User: The target is D-ribose pyranase from Lachnospiraceae.

Target sequence: MLKNSILNSQLLEILCRLGHTQTLCICDAGLPIPPGNKVIDLAFLPGYPDIYSIIRGVLSCTPVEKAYCAQESQSSNSAFMSFVHRELTCEVIMISHDTLKEMSRSCIAYVRTGECTPYANIIFQAATSF

Starting minibinder: VSRAEIDRVKAQAKAVLQKAQRLRMRGMSERERRELLRELKAALRDLERVFGRMDGSNPRDDKIVMEFYMDKARDNIARLEA

Backbone model:
């Protein structure tokens, strides 16, 4: 088994189906998710799993062409934003938290983490395969 | 462009994109495919029209959301026509 390979079968299934322009929301423990949206709920305890581990895992096997983050995290969660800018090589588009919540409803799924720090949510847009 | 026009085209696009996702997951008949394609094209047409009329007085986030929906609509249309 390769190091940092995703073991969760529900997440792997979604990532295998994630095609060009489809989007995935990786979210903190508290992000409201409307009924009817697909949720891969990984949250176990507050802080576990952290969102950083989940983002790294997804990036290791998913080509991402752009990402969306809440602009509020620039002032309220600089550690999360530093991580995002360090780990992502694609364009990162900053939008309000309210706009991120609106756009997340069009994602193929939400991946719920145990992250408890503020505004730690990200939408990934899958790149063209080929 | 007015708030009401932006909200209307965003709601239309959101609804048709959610329908596209549901039908893709469960499978769709040829009739459902043709109807969805028509609805996607109508939503895209309306998004493009309203987006083209927006200017600096319109919020930046609305422009981003509309581009987001246009990209998704274009991809869905291309997949259905392939």
């Amino acid at each position: 088994m390769l190091k940092n390979s995703i073991l969760n079968s529900q997440l792997l299934e979604i990532l295998c189906r994630l095609g060009h322009t489809q989007t995935l929301c990786i979210c903190d423990a508290g992000l409201p998710i409307p009924p009817g949206n697909k949720v891969i709920d990984l949250a176990f305890l507050p802080g576990y799993p952290d969102i950083y581990s989940i983002i790294r895992g997804v990036l290791s096997c998913t080509p991402v062409e752009k990402a969306y983050c809440a602009q509020e995290s620039q002032s309220s969660n600089s550690a999360f934003m530093s991580f995002v800018h360090r780990e992502l090589t694609c364009e990162v588009i900053m939008i309000s938290h309210d706009t991120l919540k609106e756009m997340s409803r069009s994602c193929i799924a939400y991946v719920r983490t145990g992250e408890c720090t503020p505004y730690a949510n990200i939408i990934f847009q899958a790149a063209t395969s080929f | 462009v007015s708030r009401a026009e932006i909200d209307r085209v965003k709601a239309q696009a959101k609804a048709v994109l959610q329908k596209a996702q549901r039908l893709r997951m469960r499978g769709m008949s040829e009739r459902e495919r043709r109807e969805l394609l028509r609805e996607l094209k109508a939503a895209l047409r309306d998004l493009e029209r309203v987006f083209g009329r927006m200017d600096g007085s319109n919020p930046r986030d609305d422009k981003i959301v509309m581009e987001f929906y246009m990209d998704k609509a274009r991809d869905n249309i291309a997949r259905l026509e392939a």

Model: Every structure and effect described here is a computer prediction, not a measurement.

User: The first step mutates the binder's third helix: Asp61 to Ser and Tyr69 to Met. Asp61 hydrogen-bonds to the target's Ser96 and Thr99 and rests against Ile95, while Tyr69 grazes its Glu102 and Ser106. Does the pair improve predicted binding, or is it a liability?

Model: It's a large liability, leaving no reliable pose. Serine may be too short to keep aspartate's hydrogen bonds, though either mutation could be responsible.

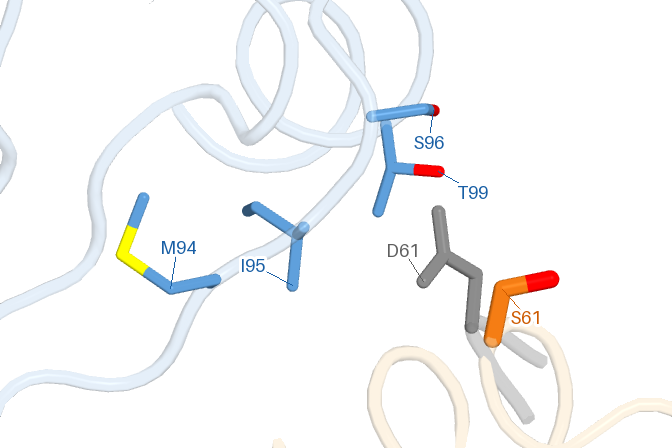
Asp61 to Ser near the target's Ile95, Ser96 and Thr99, with the old side chain gray, the new one orange and target residues blue. Throughout, dashed lines are the polar contacts of just the one model drawn; some don't hold up in repeat predictions, and the text doesn't count them.

User: On that helix, Ile64 packs against the target's Tyr68, Ile93 and Ile95, and Phe68 against its Thr23, Tyr68, Met103 and Ser106. True or false: Ile64 to Asn with Phe68 to Gln strengthens predicted binding.

Model: False; it gets far weaker, and the binder finds no convincing placement. Two polar amides probably cover this largely hydrophobic patch poorly.

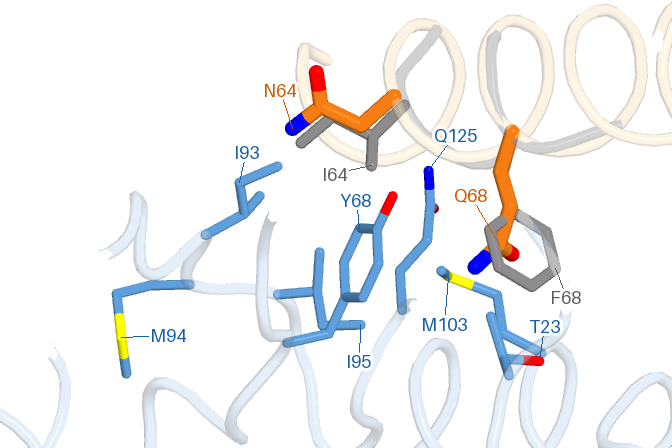
Ile64 to Asn and Phe68 to Gln, overlaid on the earlier pose by the target's Tyr68, Ile93, Ile95 and Met103.

User: Suppose Asp61 to Trp replaced those hydrogen-bonding groups, alongside Arg79 to Tyr, where the binder brushes the target's Gly19 and His20. Would predicted binding be poorer?

Model: Yes, much poorer, again without a trustworthy pose. A bulky ring likely cannot fill aspartate's polar role, but its effect isn't separated from the tyrosine's.

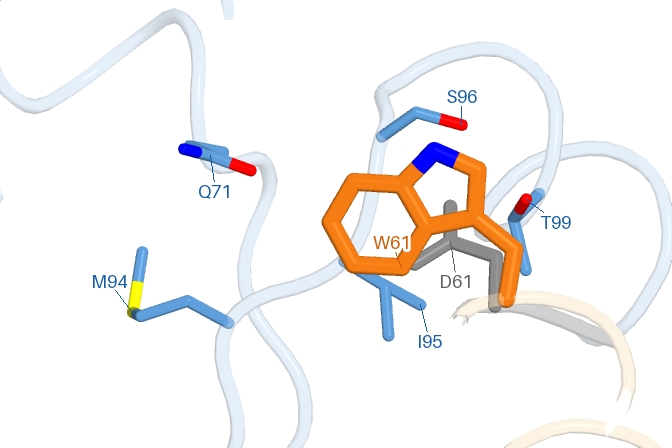
Asp61 to Trp beside the target's Ile95, Ser96 and Thr99.

User: Does Tyr69 to Trp alone, at the binder's light contact with the target's Glu102 and Ser106, help or hurt?

Model: It hurts predicted binding. Trp69 packs against the target's Ser106, while the binder's Lys72 stops packing on Thr23 and Ser106. The larger ring may crowd out a useful neighbor.

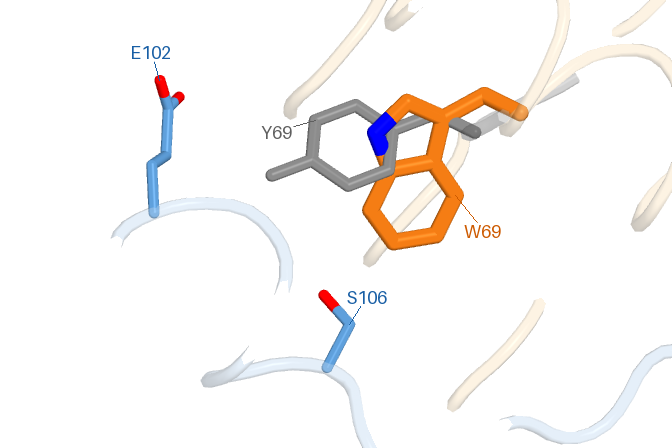
Tyr69 to Trp near the target's Glu102 and Ser106.

User: In the binder's first helix, Gln21 just reaches the target's loop residues Cys107 and Ile108. True or false: Gln21 to Thr strengthens predicted binding.

Model: False; it's essentially unchanged. The threonine makes no lasting contact, although the binder's Met25 now meets the target's Arg17. The glutamine probably contributes little.

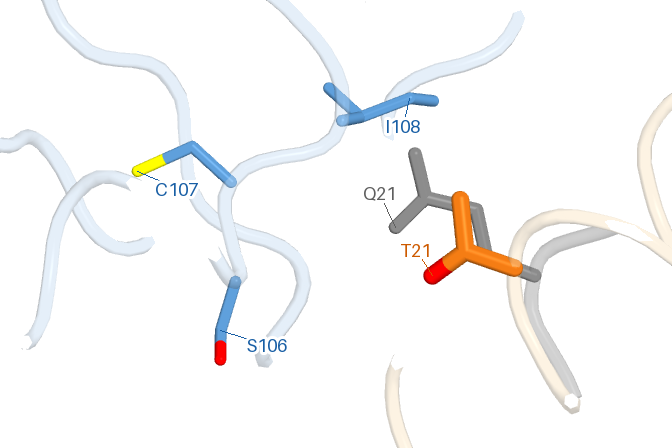
Gln21 to Thr near the target's Ser106, Cys107 and Ile108.

User: Suppose the binder had Ile64 to Phe, on the hydrophobic patch, and Asp75 to Asn, where its third helix packs and hydrogen-bonds against the target's Thr21. Would it become a poorer binder?

Model: Yes, far poorer in the prediction. Phe64 keeps the target's Ile93 and Ile95 but loses Tyr68, whereas Asn75 keeps Thr21 and adds a hydrogen bond to the His20 backbone. That suggests a badly fitting ring, though neither mutation is tested alone.

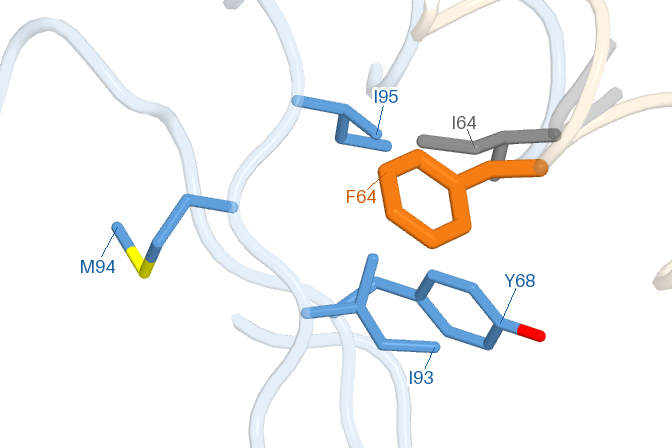
Ile64 to Phe by the target's Tyr68, Ile93 and Ile95.

User: Back at the binder's faint contact with the target's Cys107 and Ile108, is Gln21 to Met an improvement or a liability?

Model: Neither; it's predicted to be neutral. Methionine only skims the target's Arg105, Ser106 and Cys107, probably burying too little surface to matter.

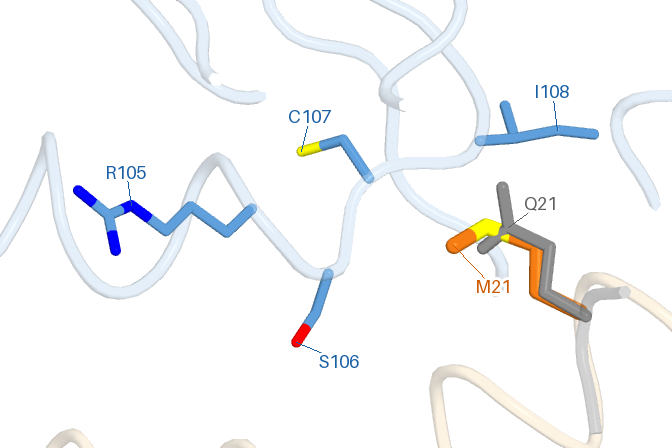
Gln21 to Met near the target's Arg105 through Ile108.

User: Met25, in the binder's first helix, has no stable target contact in the working design. True or false: Met25 to Glu strengthens predicted binding.

Model: True, binding improves, and the mutation joins the working design. Glu25 has no stable partner either, so the contacts don't explain the gain.

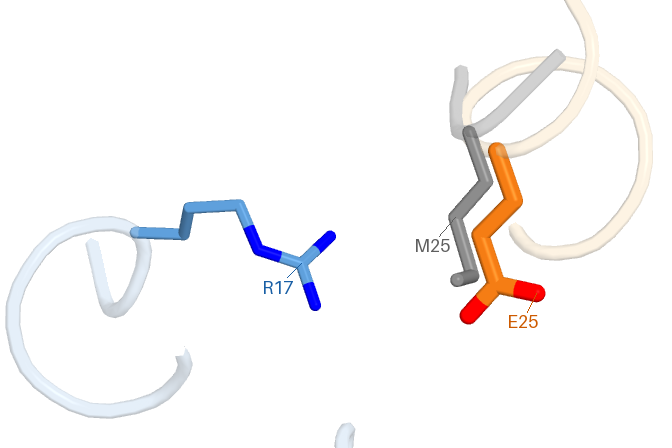
Met25 to Glu, shown with the target's Arg17.

User: Suppose Asp75 to His replaced the binder residue that hydrogen-bonds to the target's Thr21. Would predicted binding suffer?

Model: No, it's about as good as before. His75 gives up Thr21 and leans on the target's Gln22. The new packing may compensate, or the hydrogen bond may be dispensable.

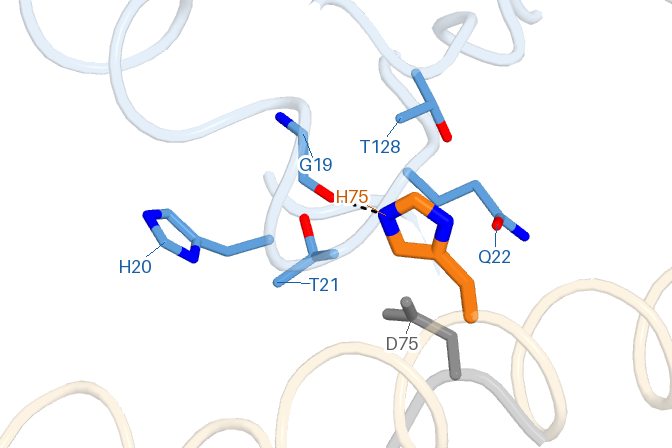
Asp75 to His near the target's His20, Thr21 and Gln22.

User: Does Asp61 to Glu, lengthening the binder's link to the target's Ile95, Ser96 and Thr99, improve predicted binding or weaken it?

Model: Neither. Glu61 keeps all those contacts, presumably because the carboxylate survives. The salt bridge to the target's Glu102 passes from the binder's Lys10 to Lys14, and the binder's Val65 and Phe68 each lose a packing partner. The working design keeps aspartate.

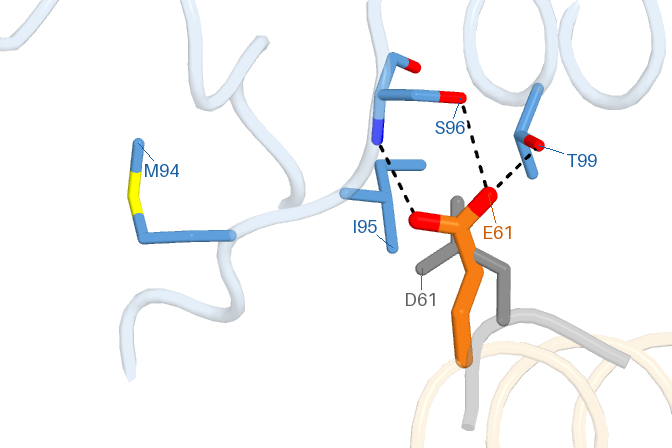
Asp61 to Glu beside the target's Ile95, Ser96 and Thr99.

User: The binder's Arg79 now rests on the target's Gln22. True or false: Arg79 to Ser strengthens predicted binding.

Model: False; it hardly changes. Serine has no regular contact, the binder's Asp75 gains a hydrogen bond to the target's His20, and its Lys72 lets go of Ser106. The arginine appears nonessential.

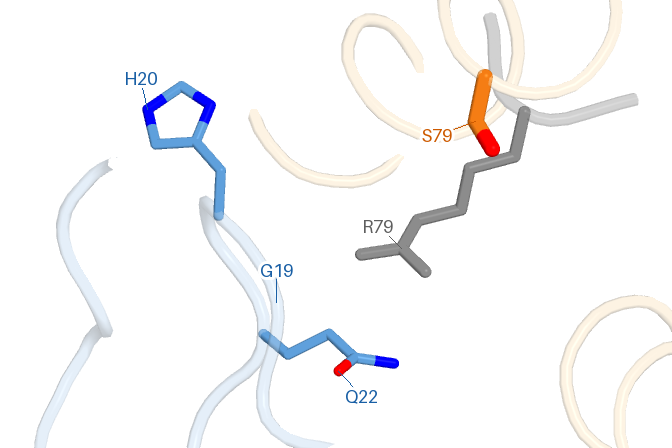
Arg79 to Ser near the target's Gly19, His20 and Gln22.

User: Suppose Gln21 to Ile and Asp75 to Glu came together. The binder's Gln21 grazes the target's Ile108, and its Asp75 holds the target's Thr21. Would predicted binding be poorer?

Model: No, better, and both enter the working design. Glu75 packs on the target's His20 and Thr21 and hydrogen-bonds to His20, while Ile21 lightly touches Ser106 through Ile108. The binder's Glu25 forms a salt bridge with Arg17, its Gln18 bonds to the Arg105 backbone, and its Lys72 trades Ser106 for the Thr21 backbone. Glutamate's reach may help, but neither mutation can take the credit alone.

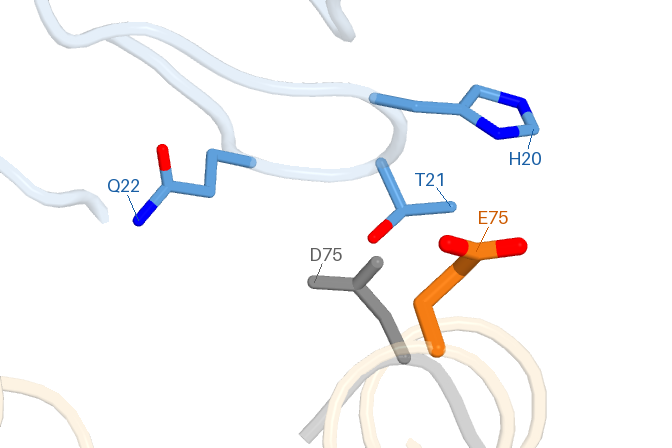
Asp75 to Glu by the target's His20, Thr21 and Gln22.

User: Lys14, in the binder's first helix, sits close to the target's Arg105, another positive charge. Does Lys14 to Leu improve predicted binding, or is it a liability?

Model: It improves binding and is carried forward. Leu14 packs against the target's helical Arg105 and Ser106, likely replacing repulsion with a snug nonpolar contact. The binder's Glu25 adds a salt bridge to Lys38 and its Val65 reaches Glu102, though its Phe68 leaves Ser106.

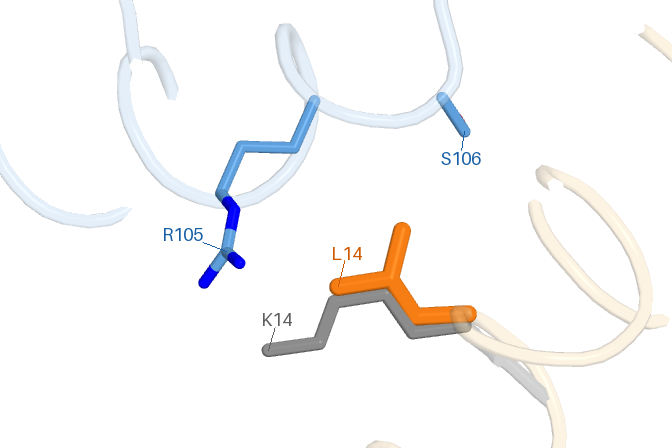
Lys14 to Leu beside the target's Arg105 and Ser106.

User: The binder's Arg24, in the first helix, brushes the target's Arg17 and Gln22, and its Val65, in the third, packs on Glu102 and Met103. True or false: Arg24 to Gln with Val65 to Leu strengthens predicted binding.

Model: False; it's essentially unchanged, so neither is kept. Leu65 retains valine's partners and Gln24 hydrogen-bonds to the target's Gln22. The binder's Ile21 and Arg79 also gain contacts, but these additions apparently count for little.

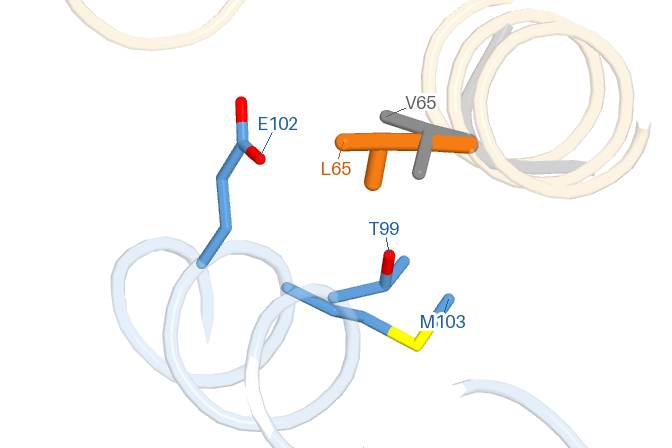
Val65 to Leu near the target's Thr99, Glu102 and Met103.

User: Suppose Phe68 to His changed the binder's ring lying against the target's Thr23, Tyr68 and Met103. Would it bind more poorly?

Model: No, about as well in the prediction. His68 still packs on the target's Tyr68 and Met103, and hydrogen-bonds to that tyrosine. The binder's Ile64 loses Ile93, and its Lys72 swaps a bond to the Thr21 backbone for one to Ser106. A flat ring may preserve enough packing, with the new bond offsetting losses.

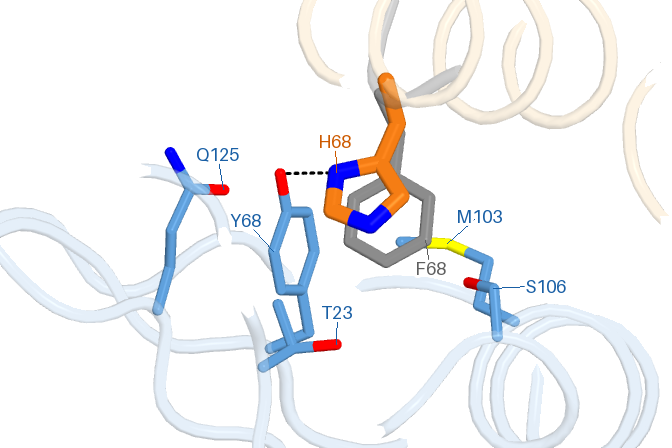
Phe68 to His among the target's Thr23, Tyr68 and Met103.

User: Does Val65 to Ile, where the binder meets the target's Glu102 and Met103, help or hurt?

Model: Neither; it's predicted to be neutral. Isoleucine touches the same residues, so its extra carbon seems to fit without adding anything.

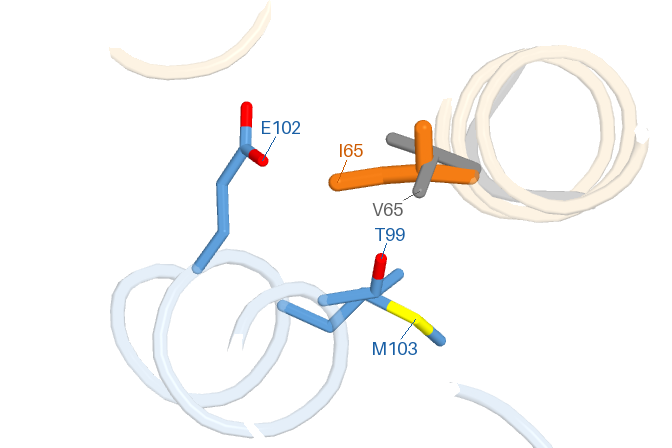
Val65 to Ile near the target's Thr99, Glu102 and Met103.

User: Which design comes out best?

Model: The working design carrying Lys14 to Leu, Gln21 to Ile, Met25 to Glu and Asp75 to Glu. It is predicted to bind far better than the start, with a confidently modelled interface.

Final sequence: VSRAEIDRVKAQALAVLQKAIRLRERGMSERERRELLRELKAALRDLERVFGRMDGSNPRDDKIVMEFYMDKARENIARLEA

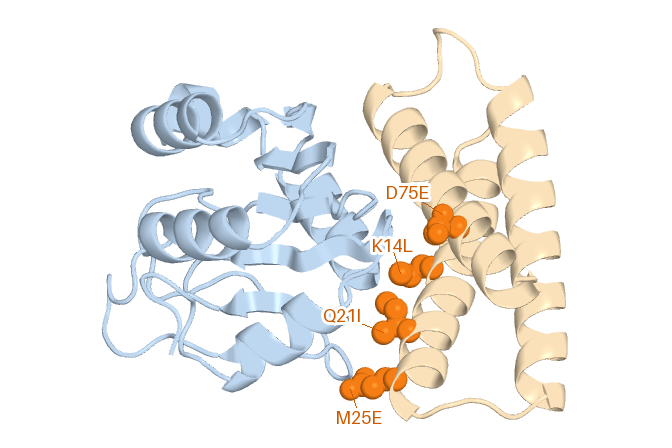
The final complex, with the target pale blue, the binder pale orange and the mutated side chains as orange spheres.

User: What does this target want from a binder?

Model: The predictions favor a third helix anchored by a carboxylate at position 61, facing the target's Ser96 and Thr99, and isoleucine at 64, on its Tyr68, Ile93 and Ile95. Beside them, position 65 accepts valine, leucine or isoleucine, and 68 accepts phenylalanine or histidine against the target's Met103. The binder's Lys72 and Glu75 cover the target's His20, Thr21 and Thr23, and its Asp71 pairs with Lys66.

On the first helix, they favor leucine at 14 against the target's Arg105 and glutamate at 25 near its Arg17 and Lys38, with the binder's Lys10 pairing with Glu102. Binder positions 21 and 79 look tolerant.

They disfavor a positive charge at 14 and tryptophan at 69. Serine or tryptophan at 61, asparagine or phenylalanine at 64, and glutamine at 68 also look worth avoiding, although each appears only alongside another mutation.